Designing an antibody against a phage head-tail connector protein

The binder covers a mostly helical surface, with adjoining loops, on the phage gp6-like head-tail connector protein from Erysipelotrichaceae. All structures and binding effects here are computed predictions, not measurements.

Target sequence: MDKILEKVKVALRIKNSTAYDDEIETYIRACLYDLDRLNIVYEPDDPEDEIITCIICYVKSKFGSGNESYKESMKAAYRDLRMAIFLDKSHRW

Starting antibody Fv: VH: QVQLQQSGPEVVKPGASVKMSCKASGYTFEVSFMHWVRQKPGQGLDWIGYIFVSLGETDYDEKFKGKATLTSDTSTSTAYMELSSLRSEDTAVYYCARFDFYGFYDKDADYWGQGTLVTVSS VL: DIVMTQSPDSLAVSLGERVTMNCKSSQSLISPNTKKNRLAWYQQKPGQSPKLLIYWASTRASGVPDRFSGSGSGTDFTLTISSVQAEDVAVYYCQQYLLLSTFGGGTKLEIK

Predicted structure:
């Protein structure tokens, strides 16, 4: 979690704040649950860059008071990246 | 505290549809999965399907595809299941349940609604 | 499509006896990420909703008495009640959550 949280916070441009850590961790965990139910294989303690990118898209779709159009575009990006990962044999058992 | 409050019992005729509800409280509903389970009188548990509320994405056991439709409304923290083309063999108690075996939301790994009895009477 | 088979269908035992019941899956339930078994056990008392006892094959849920334990790996799993109490009269179900989800057919426990 800590490595994932750090990378996500860098992408959100809030790496020097802990004010949102609990909220962001909730979104990270929900994303990981979604990947796990699809049996997507990744390194649990240090996920691959494409997994991190996928998590960042999901978190951006939920985090902040931003534009709803932006959040919908991040949901679409999450779905596209998740599908690409799902079809990638290196993320298969 | 986490609670799942289901809608009351339904008595319907064959061929009808029914839509039941499961109102959630005490956790972050919008990023969760909601599962649905059938139990016919005197029989075991049958897993129906789930909805990932965040994306509105669903998946079903094969025997419930075309029979059950899962939806949700994040503004009311409510999950719904619609059963179509009901027959007498669809008479059962229907549960909603939240499973959190990874401990993502809280310490308790399961919560169940009280069940909704659907009786299909010819 | 994972088939879950429980045995026996029913048991009748005396108070204080040790009870075992079995659950077999048609394929391995070992999670690729965590190497944990995606297997749960539930208790359903008459007229009540099911209640989780065990998940990840051997982890007791919060508030579950120590007399309940789960064991096994891969395709073969066991629920053990070390000393049966009167309140343990129920049907017990196993559940896989590796590919969608499937419940076993149940084992009914009675006190003679």
């Amino acid at each position: 979690m800590d490595k994932i949280l750090e990378k996500v916070k860098v992408a959100l441009r809030i790496k020097n704040s802990t004010a949102y850590d609990d909220e962001i961790e909730t979104y990270i965990r929900a994303c990981l649950y979604d990947l796990d139910r699809l049996n997507i294989v990744y390194e649990p303690d240090d996920p691959e860059d494409e997994i991190i990118t996928c998590i960042i898209c999901y978190v951006k779709s939920k985090f902040g008071s931003g534009n709803e159009s932006y959040k919908e575009s991040m949901k679409a990006a999450y779905r596209d990246l998740r599908m690409a990962i799902f079809l990638d044999k290196s993320h298969r058992w | 505290q986490v609670q799942l409050q289901q809608s009351g019992p339904e008595v319907v005729k064959p061929g009808a549809s029914v839509k039941m509800s499961c109102k959630a409280s005490g956790y972050t509903f919008e990023v969760s999965f909601m599962h649905w389970v059938r139990q016919k009188p005197g029989q075991g548990l049958d897993w129906i399907g789930y909805i990932f509320v965040s994306l509105g994405e669903t998946d079903y056991d094969e025997k419930f595809k075309g029979k059950a439709t899962l939806t949700s409304d994040t503004s009311t923290s409510t999950a719904y299941m619609e059963l179509s083309s009901l027959r007498s063999e669809d008479t059962a108690v229907y549960y909603c349940a939240r499973f959190d075996f990874y401990g993502f939301y809280d310490k308790d790994a399961d919560y169940w609604g009280q069940g909704t009895l659907v009786t299909v009477s010819s | 499509d994972i088939v879950m088979t429980q045995s026996p269908d029913s048991l009748a035992v005396s108070l204080g006896e040790r009870v075992t019941m079995n659950c077999k899956s048609s394929q391995s339930l070992i999670s690729p990420n965590t190497k944990k078994n995606r297997l749960a056990w539930y208790q359903q008392k008459p007229g009540q909703s099911p209640k989780l006892l065990i998940y990840w094959a051997s982890t007791r849920a919060s508030g579950v008495p120590d007399r309940f334990s789960g064991s096994g790996s891969g395709t073969d799993f066991t629920l053990t009640i070390s000393s049966v109490q009167a309140e343990d009269v129920a049907v017990y179900y196993c559940q896989q959550y590796l590919l969608l989800s499937t419940f076993g057919g149940g084992t009914k426990l009675e006190i003679k």

Numbering is sequential along each chain. Binder residues are marked heavy-chain or light-chain; all others are the target's. Each variant is made from and compared with the reference, the best design so far.

1. Heavy-chain Phe33 lies against target Tyr33, Asp34 and Arg37; light-chain Leu98 touches target Trp93. Is heavy-chain F33L with light-chain L98Q a gain, a loss or neutral for binding? Prediction: Loss. The glutamine keeps the old contacts, while the new leucine no longer reaches Asp34. The missing ring may be responsible, though neither mutation is tested alone.

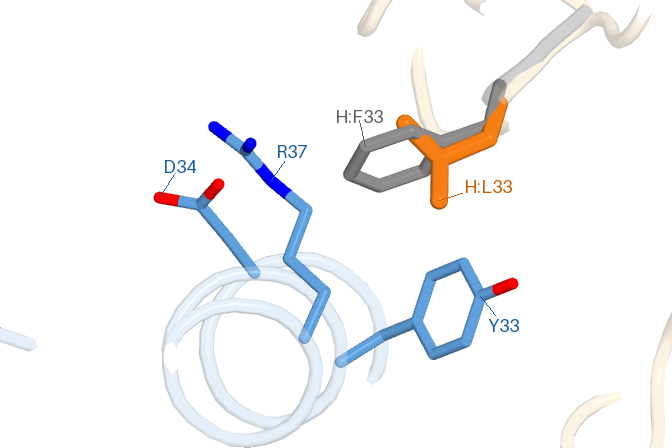
Heavy-chain F33L beside target Tyr33, Asp34 and Arg37, with the old side chain gray, the new one orange and target residues blue. Only one of the repeated predictions is pictured each time, with dashes for its possible hydrogen bonds; the text counts only contacts that most of the models share.

2. Heavy-chain Phe52 rests on target Asp34 and Tyr58; light-chain Asn33 hydrogen-bonds to Asp36 and the backbone of Ile40 and Tyr42. Can heavy-chain F52H with light-chain N33K out-bind the reference? Prediction: No, it falls far short. No reliable binding arrangement emerges, so the new contacts are unknown. Lysine may be unable to reproduce the short amide's hydrogen bonds.

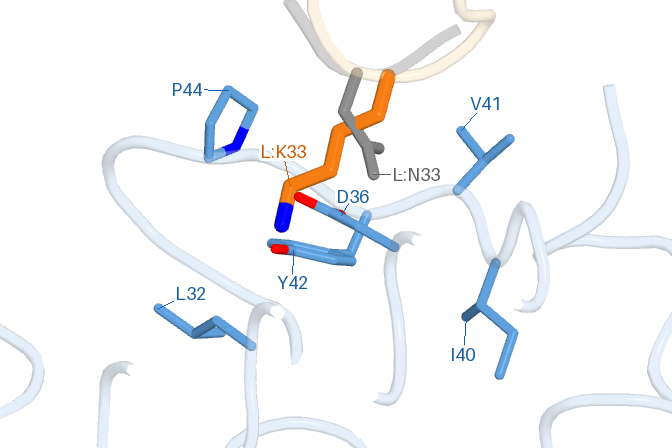
Light-chain N33K, laid onto the earlier design's pose, near target Asp36, Ile40 and Tyr42.

3. Light-chain Ser101, in CDR-L3, has no lasting target contact. What is the likely effect of light-chain S101Y? Prediction: Likely a gain in binding, and this becomes the reference. The tyrosine only grazes target Tyr33. Elsewhere, contacts with Thr26, Lys62 and Lys75 appear while a salt bridge to Arg37 and a hydrogen bond to Tyr42 go, so the larger ring may act indirectly by reseating the antibody.

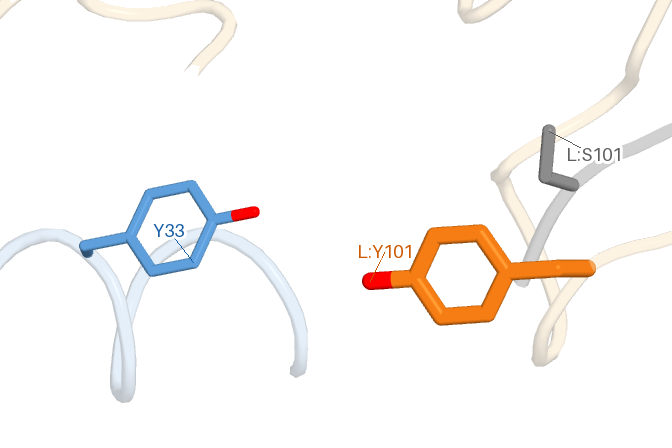
Light-chain S101Y beside target Tyr33.

4. Heavy-chain Tyr102, in CDR-H3, sits against target Tyr33 and Asp36. Does binding survive heavy-chain Y102D intact? Prediction: No, it weakens. The aspartate gives up that packing and brings a negative charge close to Asp36, which probably repels it. The recently gained Thr26, Lys62 and Lys75 contacts also disappear.

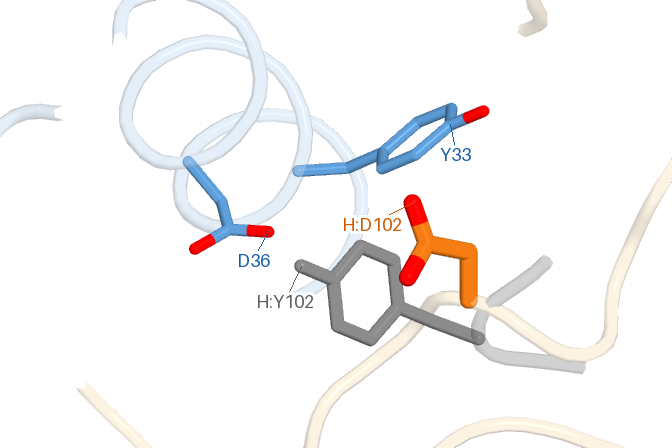
Heavy-chain Y102D beside target Tyr33 and Asp36.

5. Heavy-chain Tyr102 still meets target Tyr33 and Asp36, and light-chain Pro32 touches Trp93. Does heavy-chain Y102Q with light-chain P32K leave binding better or worse? Prediction: Better; both mutations enter the reference. The glutamine touches and hydrogen-bonds to target Tyr33, the lysine keeps the Trp93 contact, and CDR-H3 gains contacts with Met1, Asp36 and Pro44. A neutral amide plausibly suits this acidic neighborhood better than aspartate, but the credit cannot be divided between the mutations.

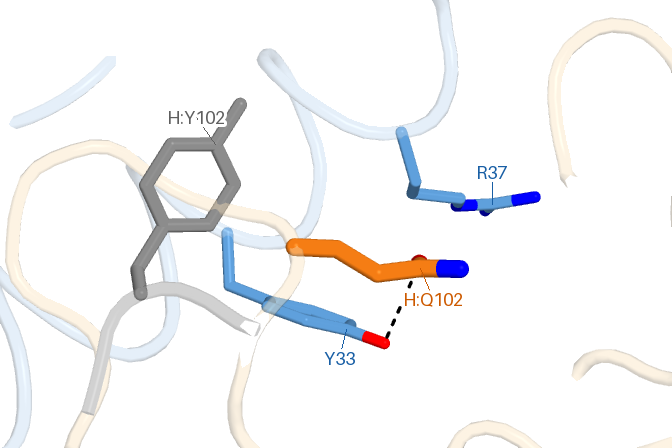
Heavy-chain Y102Q near target Tyr33 and Arg37, with the old binder laid onto the new pose.

6. Heavy-chain Val31 nestles against target Tyr27, Ala30 and Lys62; heavy-chain Phe104 meets Pro44 and hydrogen-bonds through its backbone to Asp36. Does the variant with heavy-chain V31F and F104Y bind less well than the reference? Prediction: Yes, far less well. The new phenylalanine adds Thr26, but the tyrosine merely brushes Tyr42. Heavy-chain Phe33 loses Asp34 and heavy-chain Phe52 loses Tyr58, suggesting that added bulk displaces these rings.

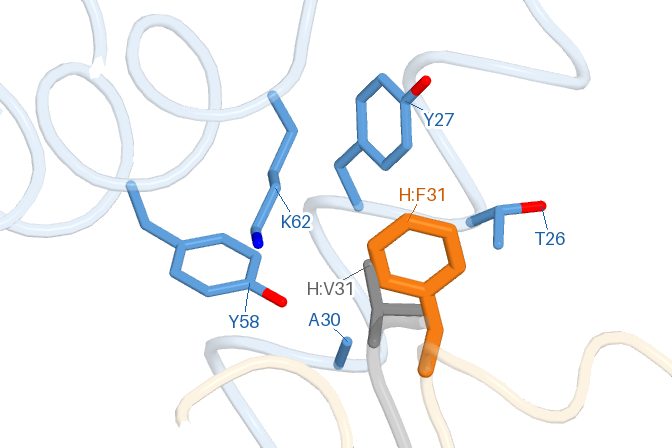
Heavy-chain V31F near target Thr26, Tyr27, Ala30 and Lys62.

7. Heavy-chain Ser54 hydrogen-bonds to target Tyr58 and lies by Lys62 and Lys75; light-chain Arg38 hydrogen-bonds to Asn39 and the Asp36 backbone. Is heavy-chain S54D with light-chain R38K a gain, a loss or neutral? Prediction: Gain, and both are carried forward. The aspartate keeps the Tyr58 bond and forms salt bridges with both target lysines, while the new lysine pairs with Asp36. Matching charges probably help, though neither mutation is isolated.

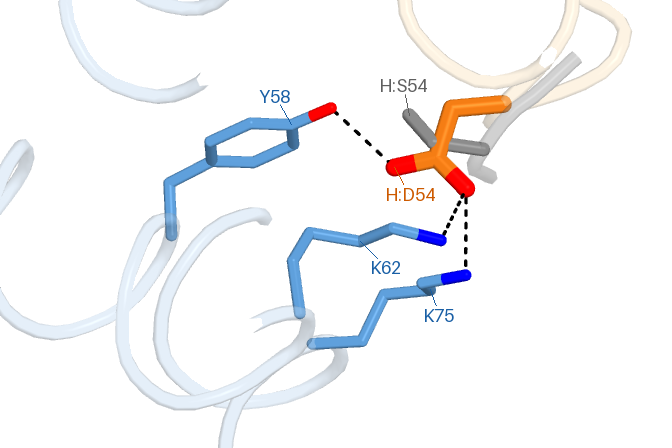
Heavy-chain S54D among target Tyr58, Lys62 and Lys75.

8. Heavy-chain Val31 contacts target Tyr27, Ala30 and Lys62, and heavy-chain Phe33 covers target Tyr33, Asp34 and Arg37. Can heavy-chain V31T with F33Y out-bind the reference? Prediction: No, it falls well short. The threonine retains only Tyr27, and the tyrosine hydrogen-bonds to Asp34 and Arg37. Those bonds may not repay the lost packing and the cost of burying hydroxyl groups.

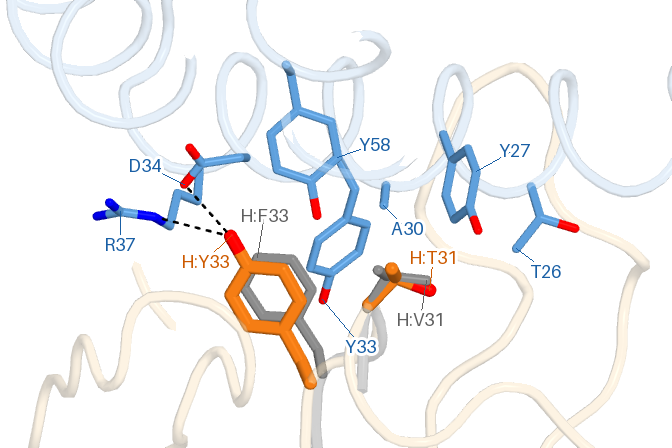
Heavy-chain V31T and F33Y near target Tyr27, Ala30, Tyr33, Asp34 and Arg37.

9. Light-chain Lys38 forms a salt bridge with target Asp36, and light-chain Leu98 leans on Trp93. What is the likely effect of light-chain K38Q with L98D? Prediction: Likely no real change, so the reference stays. Neither new residue holds a contact, while light-chain Tyr101 gains a hydrogen bond to target Tyr33. The lost contacts may be minor, or that bond may offset them.

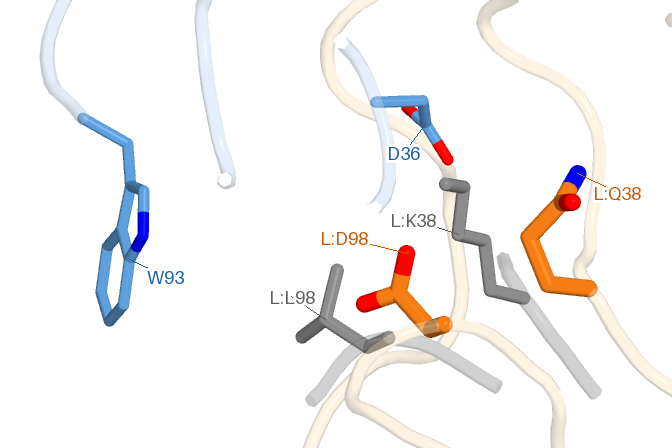
Light-chain L98D and K38Q near target Asp36 and Trp93.

10. Heavy-chain Phe52 lies against target Asp34 and Tyr58; heavy-chain Asp100 has no stable target partner. Does binding survive heavy-chain F52L with D100F intact? Prediction: No, it weakens sharply. Both new side chains only skim the target, and packing against Tyr58, Ile4 and Leu32 is lost. Leucine probably cannot replace the flat ring, although D100F could also disturb CDR-H3.

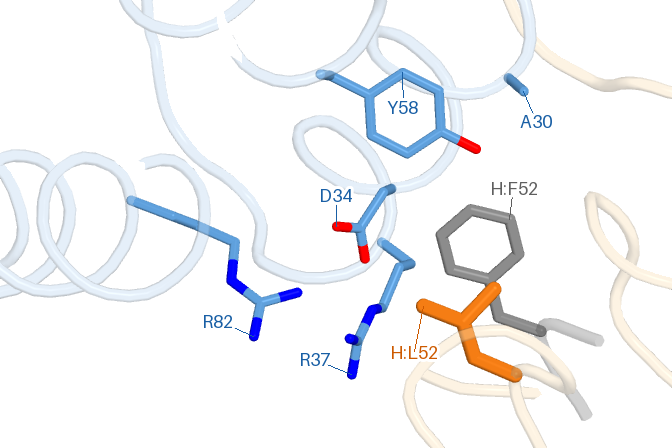
Heavy-chain F52L near target Asp34, Arg37, Tyr58 and Arg82.

11. Heavy-chain Leu55 touches target Lys75 and Tyr78, its backbone hydrogen-bonding to Arg79; light-chain Lys32 touches Trp93 and bonds to its backbone. Does heavy-chain L55Y with light-chain K32Y leave binding better or worse? Prediction: Worse. Both tyrosines touch more residues, the heavy-chain one adding Tyr58 and a bond to the Lys75 backbone. The hydrogen bonds to Arg79 and Trp93 vanish, however, which may outweigh the broader contact.

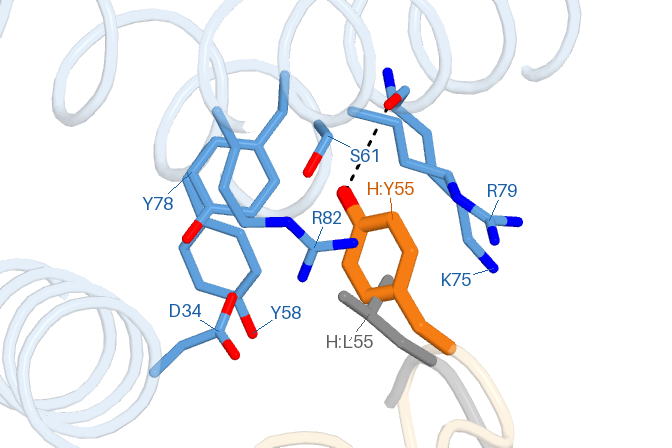
Heavy-chain L55Y near target Tyr58, Lys75, Tyr78 and Arg79.

12. Heavy-chain Val31 and Phe33 together span target Tyr27, Ala30, Tyr33, Asp34, Arg37 and Lys62. Does the variant with heavy-chain V31R and F33Y bind less well than the reference? Prediction: Yes, much less well. The complex cannot be modelled with confidence. Arginine might crowd the site or repel Lys62, but F33Y, shared with variant 8, is also suspect.

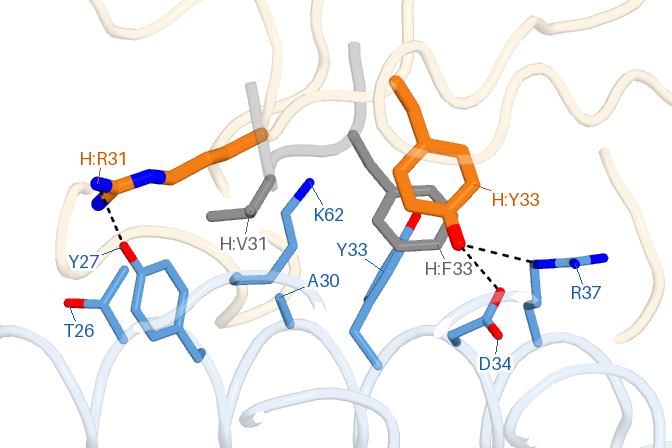
Heavy-chain F33Y and V31R near target Tyr27, Ala30, Tyr33, Asp34, Arg37 and Lys62.

13. Heavy-chain Tyr50 rests on target Arg37, and heavy-chain Leu55 engages Lys75, Tyr78 and Arg79. Is heavy-chain Y50D with L55S a gain, a loss or neutral? Prediction: A large loss. Neither short polar replacement keeps a contact. Heavy-chain Asp59 picks up a salt bridge to Arg37, but heavy-chain Glu57 loses one to Arg79. Stripping packing surface from CDR-H2 is the likely cause.

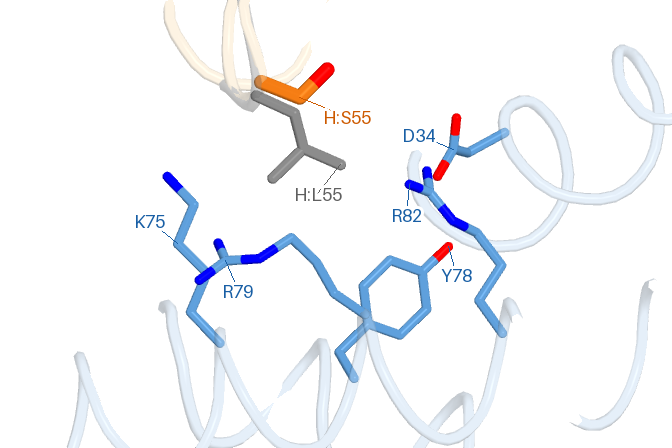
Heavy-chain L55S near target Lys75, Tyr78 and Arg79.

14. Heavy-chain Phe33 meets target Tyr33, Asp34 and Arg37, while heavy-chain Leu55 meets Lys75, Tyr78 and Arg79. Can heavy-chain F33W with L55E out-bind the reference? Prediction: No, it trails far behind. The tryptophan loses Arg37. The glutamate forms salt bridges with Lys75 and Arg79 but abandons Tyr78, and heavy-chain Glu57 loses Arg79. Charge pairing apparently cannot make up for a poorer fit.

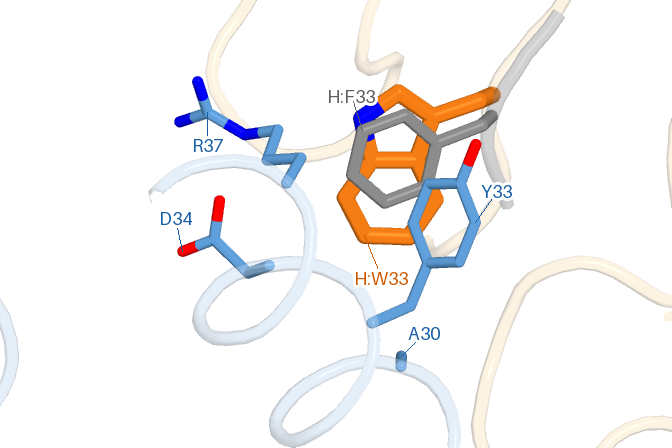
Heavy-chain F33W near target Tyr33, Asp34 and Arg37.

15. In the current reference, heavy-chain Phe104 only brushes target Asp36 and Tyr42. What is the likely effect of heavy-chain F104P? Prediction: Likely no real change, and the mutation is not kept. Proline makes the same faint contacts, and light-chain Tyr101 gains a hydrogen bond to target Tyr33. The ring seems to contribute little here.

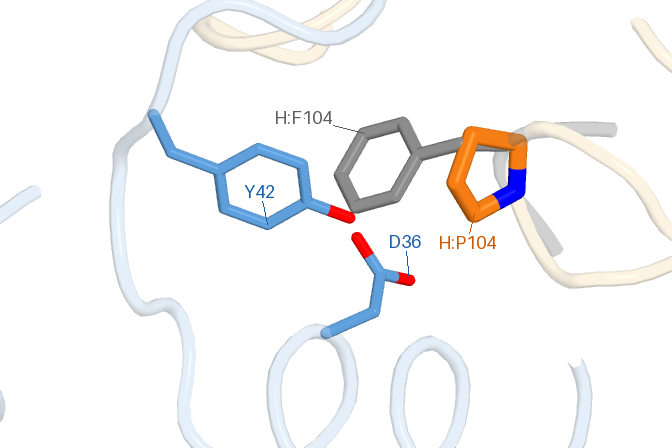
Heavy-chain F104P beside target Asp36 and Tyr42.

16. Heavy-chain Asp54 engages target Tyr58, Lys62 and Lys75, and heavy-chain Leu55 engages Lys75, Tyr78 and Arg79. Does binding survive heavy-chain D54Y with L55W intact? Prediction: No, it weakens greatly. No dependable pose is found. The aspartate's salt bridges become impossible, and adjacent bulky rings may not fit.

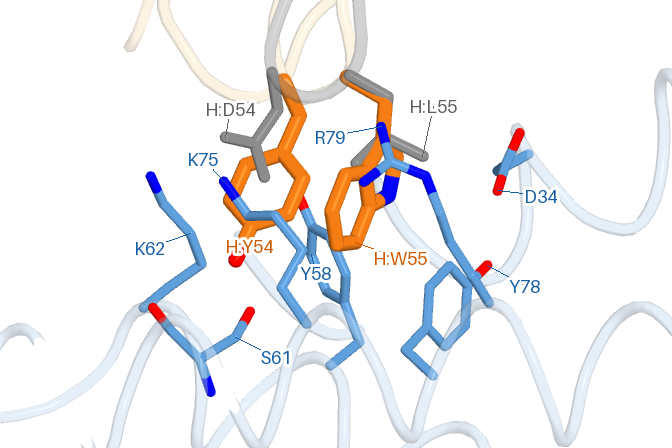
Heavy-chain L55W and D54Y, laid onto the earlier design's pose, near target Tyr58, Lys62, Lys75, Tyr78 and Arg79.

The best design is variant 7, carrying heavy-chain S54D and Y102Q and light-chain P32K, R38K and S101Y. It is predicted to bind far better than the start, with a confidently modelled interface.

Final sequence: VH: QVQLQQSGPEVVKPGASVKMSCKASGYTFEVSFMHWVRQKPGQGLDWIGYIFVDLGETDYDEKFKGKATLTSDTSTSTAYMELSSLRSEDTAVYYCARFDFQGFYDKDADYWGQGTLVTVSS VL: DIVMTQSPDSLAVSLGERVTMNCKSSQSLISKNTKKNKLAWYQQKPGQSPKLLIYWASTRASGVPDRFSGSGSGTDFTLTISSVQAEDVAVYYCQQYLLLYTFGGGTKLEIK

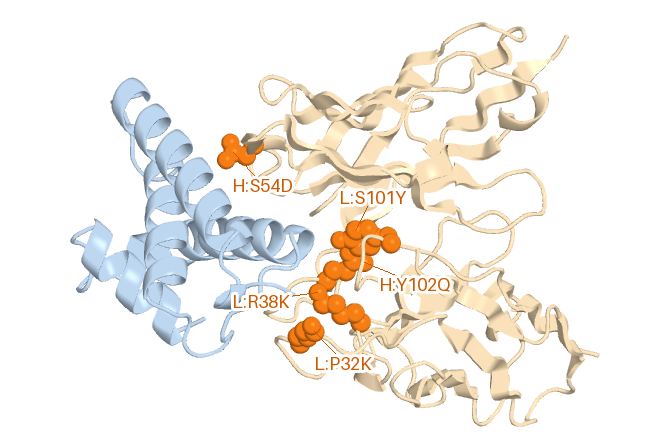
The final complex, with the target pale blue, the binder pale orange and side chains that differ from the start as orange spheres.

The predictions favor an interface carried by CDR-H1 and CDR-H2, though paired mutations leave individual roles uncertain. They prefer compact, nonpolar heavy-chain Val31 against target Tyr27 and Ala30, and aromatic heavy-chain Phe33, Tyr50 and Phe52 over target Tyr33, Asp34, Arg37 and Tyr58. The target's basic patch suits heavy-chain Asp54 at Lys62 and Lys75, and heavy-chain Glu57 at Arg37, Arg79 and Arg82, with hydrophobic heavy-chain Leu55 between them against Tyr78.

They also favor light-chain Asn33 bonding to the target's loop backbone, light-chain Tyr101, and neutral heavy-chain Gln102, although the last two hold no steady contact in the final model. Light-chain positions 38 and 98 and heavy-chain position 104 appear more tolerant. The predictions argue against an acid at heavy-chain position 102, extra bulk at heavy-chain positions 31, 33 and 55, and trading close packing for polar contacts.